# An antibody Fv against a nuclear transport factor 2 family protein

The target is a bacterial protein of the nuclear transport factor 2 family.

Target sequence: MTTKEIVDKYFECVNKGDWDGWLELFDDKVVMDEQMLGHIEGRKDLAKGIEGLRSNKDFHNYPQEIVIEGERAVVICHLTTPFHNNKIDIRVANFYKIKNGKIVYFANFHDTAPFKG

Starting heavy and light chains, each numbered sequentially: VH: DVQLQESGPSLVKPSQTLSLTCSVTGDSFTGIFSSWIRKFPGNRLEYMGYVMRTGITNYNPSLKSRISITRDTSKNQYYLDLNSVTTEDTATYYCANGLPDYWGQGTLVTVSA VL: DIVLTQSPATLSVTPGNSVSLSCRASQSVNNQLHWYQQKSHESPRLLIKFATKLDSGIPSRFSGSGSGTDFTLSINSVETEDFGMYFCQQNNNLPFTFGGGTKLEIK

Here is the predicted structure of the unmutated complex.
Amino acid sequence: MTTKEIVDKYFECVNKGDWDGWLELFDDKVVMDEQMLGHIEGRKDLAKGIEGLRSNKDFHNYPQEIVIEGERAVVICHLTTPFHNNKIDIRVANFYKIKNGKIVYFANFHDTAPFKG
Amino acid sequence: DVQLQESGPSLVKPSQTLSLTCSVTGDSFTGIFSSWIRKFPGNRLEYMGYVMRTGITNYNPSLKSRISITRDTSKNQYYLDLNSVTTEDTATYYCANGLPDYWGQGTLVTVSA
Amino acid sequence: DIVLTQSPATLSVTPGNSVSLSCRASQSVNNQLHWYQQKSHESPRLLIKFATKLDSGIPSRFSGSGSGTDFTLSINSVETEDFGMYFCQQNNNLPFTFGGGTKLEIK
């Protein structure tokens, strides 16, 4: 899969709630710097980190701008989700490094103030 | 797997700050919430609040501004500070991780003059 | 705050019989309802998560059902190790809350 195809599949899986398909996009030794979950090493720990999302049918993240250079991508996207008593509606920047058709590094960047009680 | 252990004083005087430590060992990633929960005499459980691995906190409004939950990732520890305690804060305090999936063994803290 | 009302408060049962424990939420908590067991002098133990999902290592005689406001924990063929307190907990809304508990005791 090309970098563009992986990024497109990433958002398709998120928005369909297909978390098993989403996890398959990642290398077994993926490193993730997720702004809510922190530093994660390995697909196993990533699967633990997203367990709560499997029950969240209102978690949506829509790409708005995609910038690709080789095996790297930045996506500006629009995230909407319930979070406890709040309805989250924010812009997110996702950064991807792809190698051998898998995501080997991911980080996201967004405002965390809406997630505080 | 993950093991959690509370430590701190078993007796605190009214108006003081109750400070507890949770030490976490084993698998470091078993959920995104590091929380404190207390059980009052009479079996009532109260969720006090959590801190996330990133430092984001959410507290039970019933504790108003008395509560602070903080963490030290280098020590694999997180902490409870509860200010201005009264005898009504006498409870067994648990640290917990995840939903919570994992609970410490609990520590009884008595607030008494 | 979302109030979780558990009933009955005490349930007496002969081992081998089946029981059901109720948890009713004051407003919808979707599937964000979890069940815990707490035996005397022990910490709570997660049994059921997300209303219906059995936690790893929990015997299959435990099951959960319901969504929204009405939830049930079922124990098929109660064993002697099952006696103790049972609590439901919601994490749909802050503050997260627990039910008042059901005591399961030997008849």
């Amino acid at each position: 899969m090309t970098t563009k195809e992986i990024v497109d599949k990433y958002f398709e899986c998120v928005n369909k709630g297909d978390w098993d398909g989403w996890l398959e996009l990642f290398d077994d030794k993926v490193v993730m710097d997720e702004q809510m979950l922190g530093h994660i090493e390995g697909r196993k720990d990533l699967a633990k980190g997203i367990e709560g999302l499997r029950s969240n049918k209102d978690f949506h993240n829509y790409p708005q701008e995609i910038v690709i250079e080789g095996e790297r991508a930045v996506v500006i996207c629009h995230l909407t989700t319930p979070f406890h008593n709040n309805k989250i509606d924010i812009r997110v920047a996702n950064f991807y490094k792809i190698k051998n058709g898998k995501i080997v590094y991911f980080a996201n960047f967004h405002d965390t103030a809406p997630f505080k009680g | 797997d993950v093991q959690l252990q509370e430590s701190g004083p078993s007796l605190v005087k009214p108006s003081q700050t109750l400070s507890l430590t949770c030490s976490v060992t084993g698998d470091s990633f078993t959920g995104i919430f590091s929380s404190w929960i207390r059980k009052f005499p009479g079996n009532r459980l109260e969720y006090m609040g959590y801190v996330m691995r990133t430092g984001i906190t959410n507290y039970n409004p019933s504790l108003k501004s008395r509560i602070s939950i903080t963490r030290d990732t280098s020590k694999n520890q997180y902490y409870l500070d509860l200010n201005s305690v009264t005898t009504e804060d006498t409870a067994t305090y648990y640290c917990a991780n995840g939903l919570p999936d994992y609970w410490g063994q609990g520590t009884l803290v008595t607030v008494s003059a | 705050d979302i109030v979780l009302t558990q009933s009955p408060a005490t349930l007496s049962v002969t081992p081998g019989n089946s029981v059901s424990l109720s948890c009713r939420a004051s407003q919808s908590v979707n599937n964000q309802l979890h069940w815990y067991q707490q035996k005397s002098h022990e910490s709570p133990r997660l049994l059921i998560k997300f209303a219906t999902k059995l936690d790893s290592g929990i015997p299959s005689r435990f099951s959960g059902s319901g969504s929204g406001t009405d939830f049930t924990l079922s124990i098929n063929s109660v064993e002697t190790e099952d006696f103790g307190m049972y609590f439901c907990q919601q994490n749909n809304n802050l503050p997260f809350t627990f039910g008042g508990g059901t005591k399961l005791e030997i008849k």

Every structure and every effect on binding described here comes from computation, with no experiment behind it.

## The heavy-chain loops and the target's surface

The first mutant is heavy D27→N/I32→L/R53→Q. In the starting design, D27 forms a salt bridge with target K48 but sits near the like charge of target D45. I32 rests against target L37, and R53 leans on L37 while hydrogen-bonding to the target backbone at L37 and H39.

This mutant is predicted to bind more tightly and becomes the reference. L32 reaches target M36 as well as L37, while N27 and Q53 make only glancing contact. Heavy F29 adds contact with L37 and a backbone hydrogen bond to target D45, and heavy F33 meets target H84. Better hydrophobic packing and relief of charge repulsion may outweigh the lost polar bonds, though no single change can take the credit.

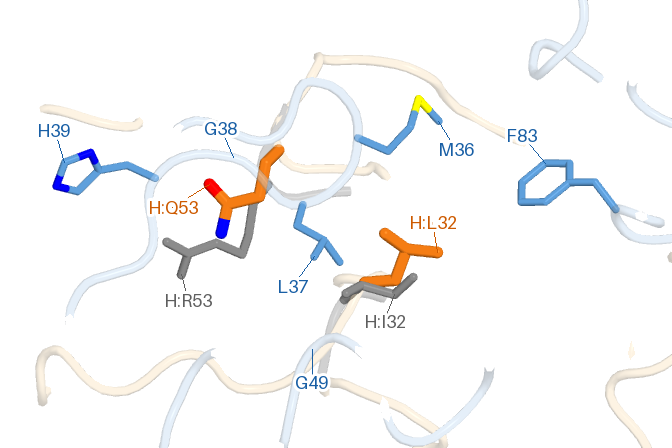
Heavy R53→Q and I32→L near target M36, L37, G38 and H39, with old side chains in gray, new ones in orange and target residues in blue. Throughout, dashed lines are the polar contacts of just the one model drawn; the text goes by what most predictions agree on, which may be fewer bonds.

Next comes heavy F33→A with light F96→M, replacing two rings that lie against target H84. The pair is expected to hurt. A33 has no lasting contact and M96 only grazes H84, while heavy F29 and L32 lose touch with target L37. The histidine probably prefers flat rings beside it.

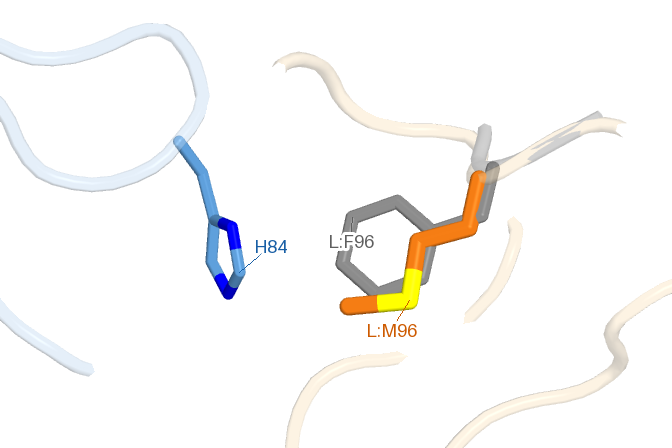
Light F96→M beside target H84.

Heavy N58→L replaces a side chain that hydrogen-bonds to the backbone of G117, the target's last residue. The mutant ranks far lower, and the model cannot settle on a reliable placement for the antibody. Leucine cannot make that bond, which may contribute, but there are no dependable contacts to interpret.

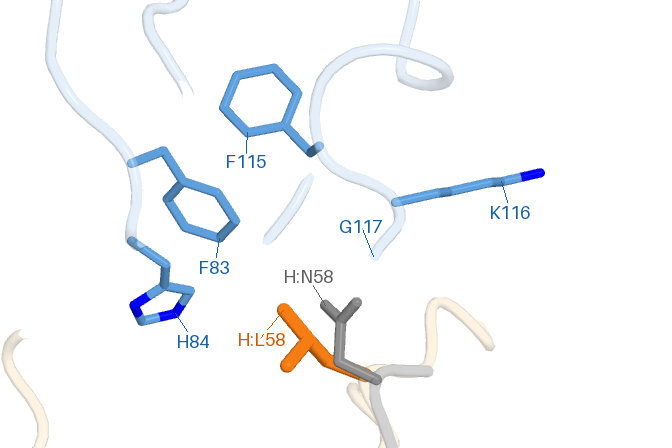
Heavy N58→L with target F115, K116 and G117, as well as F83 and H84.

Heavy L32→F/D101→F alters the leucine on target M36 and L37, along with an aspartate that pairs with target K48 and lies near target E51. The prediction is weaker binding. F32 trades M36 for target I40, K48 and G49, and heavy F29 loses L37 and I40, so the new ring may be crowding its neighbor. F101 offers nothing in place of the salt bridge.

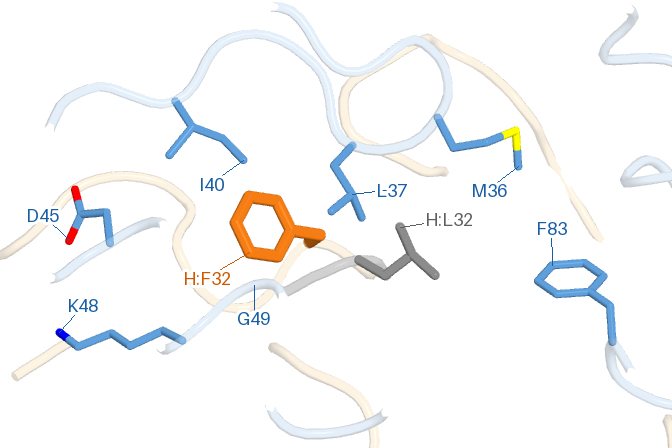
Heavy L32→F among target M36, L37, I40, K48 and G49.

## Around target H84 and E51

In heavy F33→Y with light N91→D, both original residues are near target H84: the phenylalanine lies against it and the asparagine just brushes it.

The mutant ranks higher and takes over as the reference. Y33 keeps the ring contact and adds a hydrogen bond to H84, while heavy Y50 gives up its own. Heavy L32 and M52 also reach target F83. Since D91 still only brushes H84, the tyrosine hydroxyl is the more visible explanation, but the two changes are not tested apart.

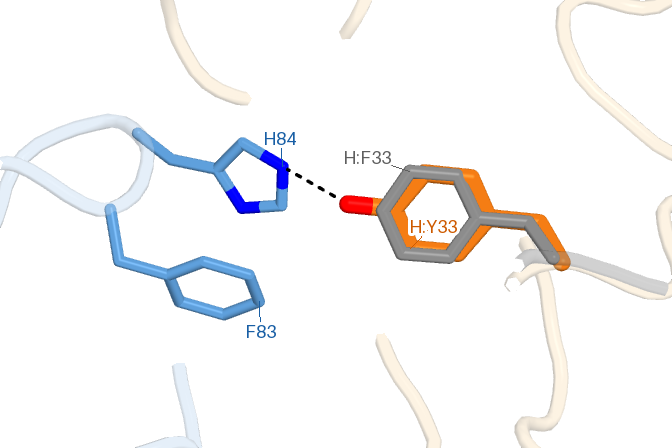
Heavy F33→Y next to target F83 and H84.

The following mutant combines heavy D101→Y/Y102→N with light K49→R. D101 pairs with target K48 and Y102 skims it, while K49 forms a salt bridge with target E51. Each of the two charged residues also has a like charge nearby.

Binding is predicted to be much weaker. R49 keeps the bridge to E51, Y101 hydrogen-bonds to the same glutamate, and N102 has no steady partner. Losing the bridge to K48 is a plausible cost, although any of the changes could contribute.

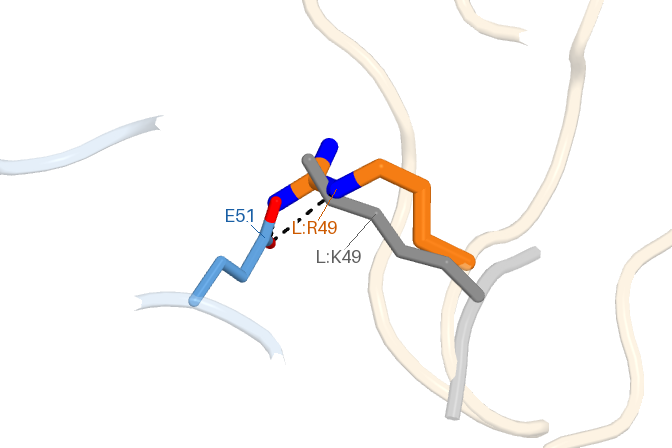
Light K49→R beside target E51.

## Heavy position 32 and the M36–L37 loop

Heavy L32→F now appears alone, in a reference where the leucine touches target M36, L37 and F83. It ranks far lower. F32 retains only L37, and neighboring heavy Y33 no longer lies against target H84. Both side chains are hydrophobic, so the likely issue is shape: a rigid ring seems unable to fill the space as leucine does.

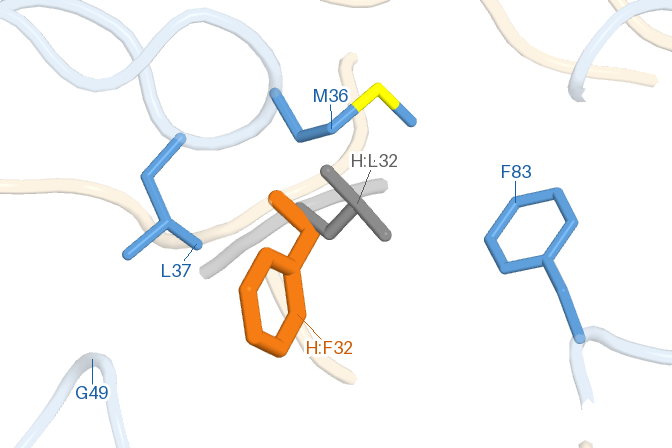
Heavy L32→F with target M36, L37, G49 and F83.

Heavy L32→W/Q53→A changes the same leucine plus a glutamine at the fringe of target M36, L37 and G38. This is expected to hurt badly. W32 also holds only L37, and A53 remains marginal. The resemblance to the phenylalanine mutant points toward position 32, without clearing the alanine.

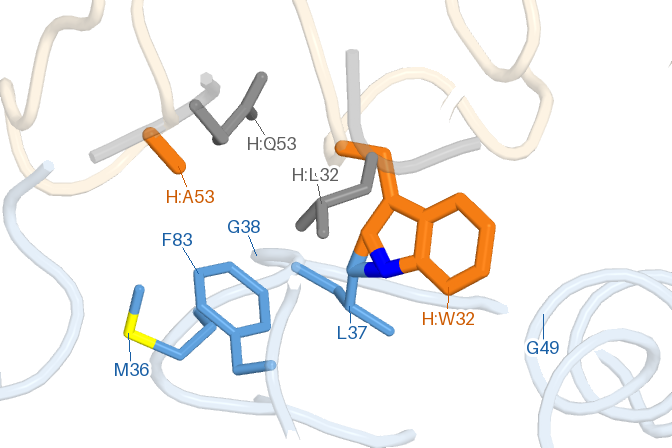
Heavy L32→W and Q53→A near target M36, L37, G38 and F83.

Heavy T30→N/L32→V comes with light D91→I. Besides the leucine, this replaces two residues on the margins, T30 by target K48 and D91 by target H84.

The mutant is predicted to bind far more weakly. V32 touches only L37, N30 has no stable contact, and I91 stays peripheral. Heavy Y33 loses its hydrogen bond to H84, and heavy F29 its backbone bond to target D45. Valine may be too short to span M36 and F83, so a smaller residue appears to be no remedy, though the other changes cloud the comparison.

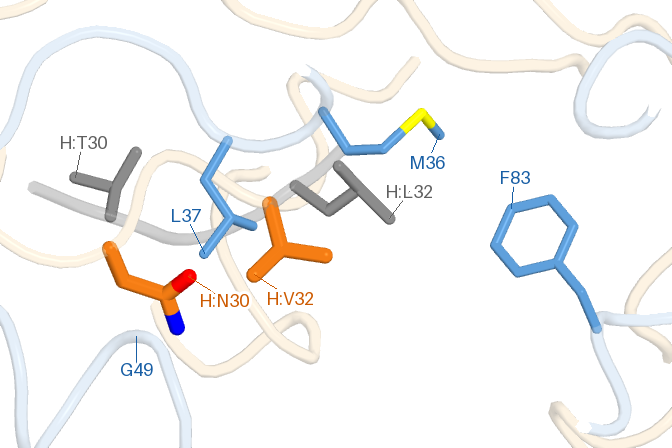
Heavy L32→V and T30→N near target M36, L37, G49 and F83.

## The helix bearing D45 and K48

Heavy F29→R replaces a ring nestled among target L37, I40, D45, K48 and G49, at a position whose backbone also hydrogen-bonds to D45. The change ranks far lower. R29 merely grazes target H39, and new hydrogen bonds from heavy S28 to D45 and heavy Y102 to K48 do not compensate. Despite its charged residues, this patch seems to want a broad nonpolar surface against it.

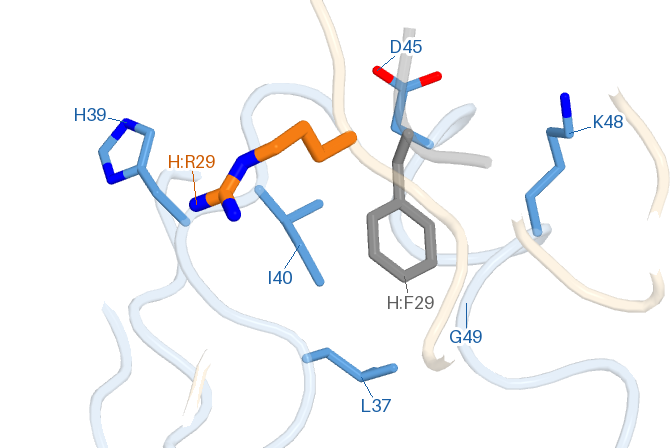
Heavy F29→R with target L37, H39, I40, D45, K48 and G49.

Heavy T30→E/D101→W changes two neighbors of target K48, the threonine that skims it and the aspartate that pairs with it. The computed result is much weaker binding. Neither new residue finds a steady partner, so E30 does not take over the salt bridge. Heavy L32 also slips off target M36 and F83, which may add to the cost.

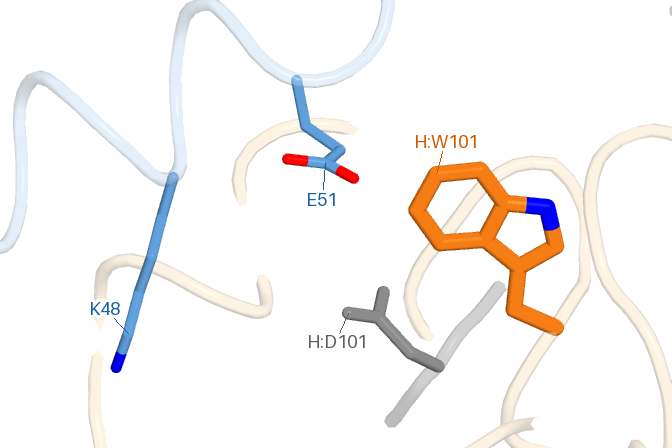
Heavy D101→W near target K48 and E51.

Heavy F29→R/Y33→Q swaps out both the ring on the L37–G49 patch and the tyrosine bonded to target H84. The mutant ranks lower, and the antibody shifts on the target. R29 only brushes D45, Q33 has no lasting contact, and heavy L32 leaves M36, L37 and F83. Lost packing probably accounts for the drop, but the contacts do not explain why it is milder than with F29→R alone.

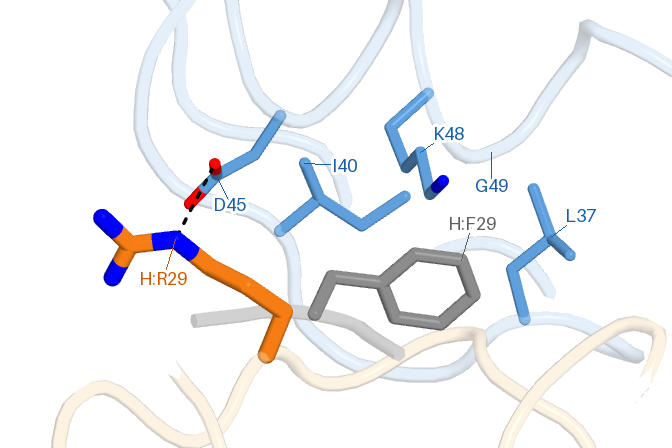
Heavy F29→R with target L37, I40, D45, K48 and G49.

Heavy S28→G removes a small side chain at the edge of target D45. Predicted binding is about the same, and the reference stays. G28 makes the same glancing contact, suggesting that the serine contributes little.

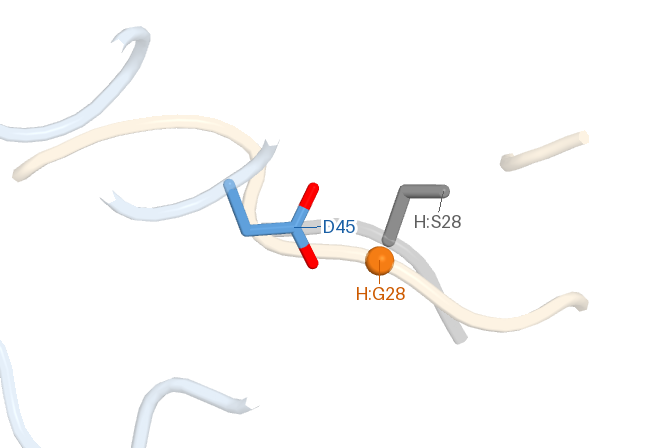
Heavy S28→G beside target D45.

Heavy F29→N/N58→H pairs another replacement of the phenylalanine with a change to an asparagine that, in this reference, only skims target G117. The combination is expected to hurt greatly. N29 just reaches target L37, H58 has no steady contact, and heavy Y33 stops resting on target H84. The vacated patch around position 29 is the likelier cause, given the arginine mutants, although position 58 has been sensitive too.

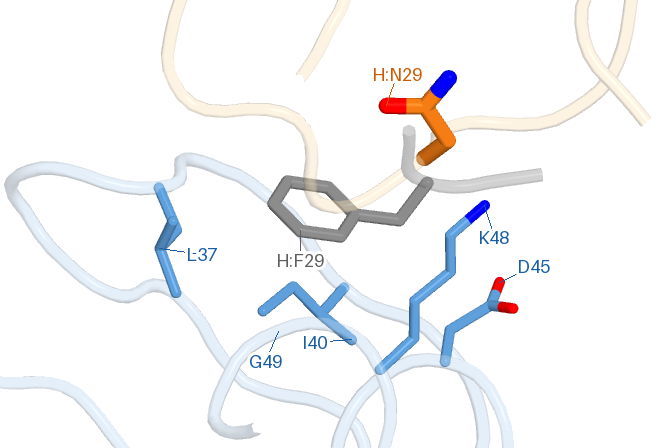
Heavy F29→N among target L37, I40, D45, K48 and G49.

## The light-chain contacts

Light F50→L alters a ring that lies on target E51 and G52. The mutant is predicted to bind much more weakly. L50 makes no lasting contact, and heavy L32 loses target F83. Glycine leaves a flat, exposed spot on a helix, which a ring can probably cover better than a branched side chain.

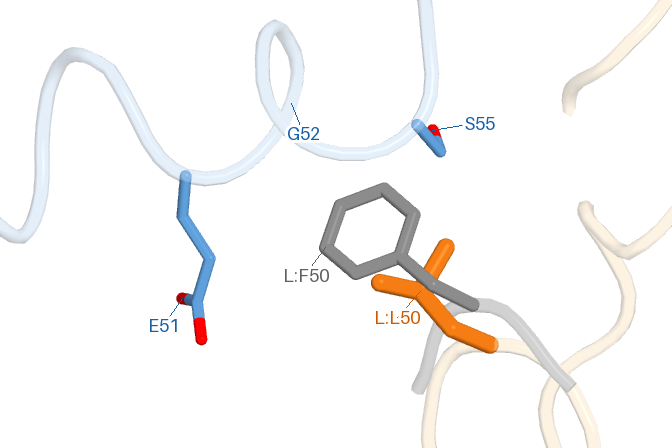
Light F50→L near target E51, G52 and S55.

Light F96→H changes one of the rings against target H84. It is expected to help, and this mutant becomes the reference. H96 preserves the packing and adds a hydrogen bond to H84, with no other contact changes noted. Because the change comes alone, it gives good support to the idea that H84 favors a ring that can also hydrogen-bond.

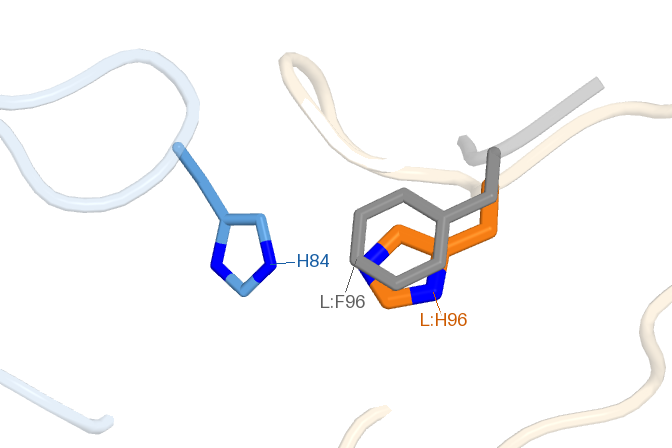
Light F96→H beside target H84.

## Heavy positions 29, 30 and 56

Heavy F29→Q/T30→S/I56→D involves two regions. F29 fills the L37–G49 patch, with T30 just reaching target K48, while I56 rests on target T112, F115 and K116.

This mutant ranks far lower, and the antibody sits differently. Q29 makes only a backbone-to-backbone hydrogen bond with target H39, S30 has faint contacts, and D56 retains only K116. Light L94 also loses its backbone bond to target N85. Making two hydrophobic contacts polar at once probably costs too much packing.

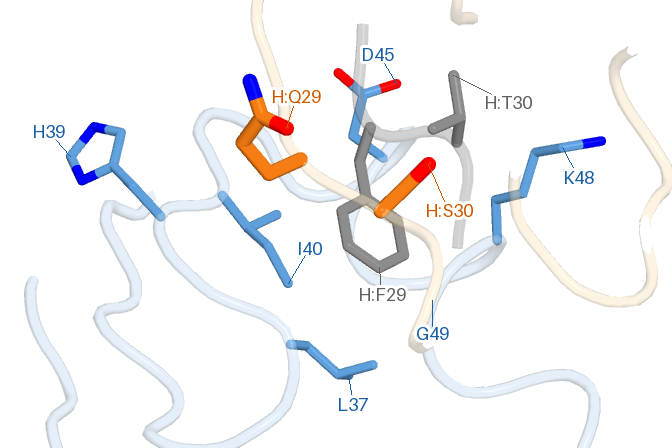
Heavy F29→Q and T30→S near target L37, H39, I40, D45, K48 and G49.

Heavy T30→F puts a ring in place of the threonine at the fringe of target K48. Weaker binding is predicted. F30 finds no steady partner, heavy F29 loses its backbone bond to target D45, and heavy L32 loses target F83. The harm looks indirect, perhaps from unsettling the loop that holds both residues.

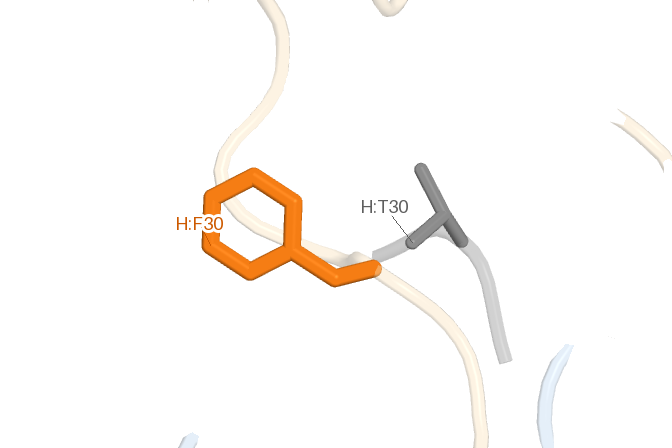
Heavy T30→F, with no target residue close enough to be drawn.

## The whole interface

The best design is the light F96→H mutant, which also carries heavy D27→N/I32→L/F33→Y/R53→Q and light N91→D. It ranks far higher than the starting design, and its interface is modelled with confidence.

Final sequences: VH: DVQLQESGPSLVKPSQTLSLTCSVTGNSFTGLYSSWIRKFPGNRLEYMGYVMQTGITNYNPSLKSRISITRDTSKNQYYLDLNSVTTEDTATYYCANGLPDYWGQGTLVTVSA VL: DIVLTQSPATLSVTPGNSVSLSCRASQSVNNQLHWYQQKSHESPRLLIKFATKLDSGIPSRFSGSGSGTDFTLSINSVETEDFGMYFCQQDNNLPHTFGGGTKLEIK

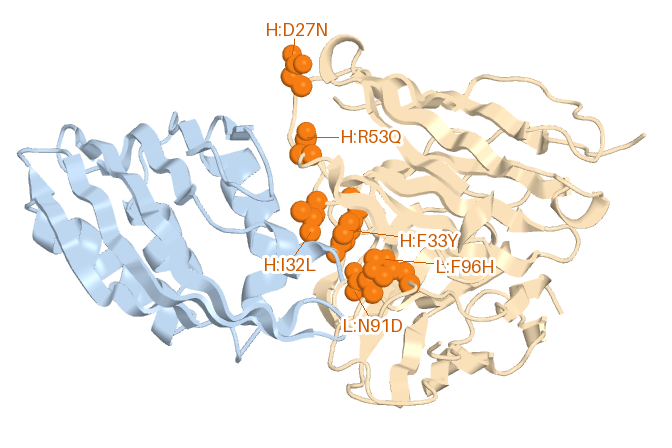
The final complex, with the target in pale blue, the binder in pale orange and side chains that differ from the start as orange spheres.

The predictions favor hydrophobic side chains of the right shape. Heavy F29 covers the patch from target L37 and I40 to G49, and heavy L32 spans target M36, L37 and F83. Light F50 lies over target E51 and G52, while heavy I56 meets target T112, F115 and K116, though it is never changed alone.

At target H84, the favored partners are rings that can hydrogen-bond, heavy Y33 and light H96, supported by heavy Y50 and light L94. The salt bridges from heavy D101 to target K48 and from light K49 to target E51 also look worth keeping. Every mutant that replaces D101 ranks lower, albeit always alongside other changes.

The predictions argue against polar or charged residues at heavy 29, aromatics or valine at heavy 32, leucine at heavy 58 or light 50, and a bulky ring at heavy 30. Above all, they disfavor giving up well-fitted packing for scattered hydrogen bonds, and reward a hydrogen bond added while the packing stays in place.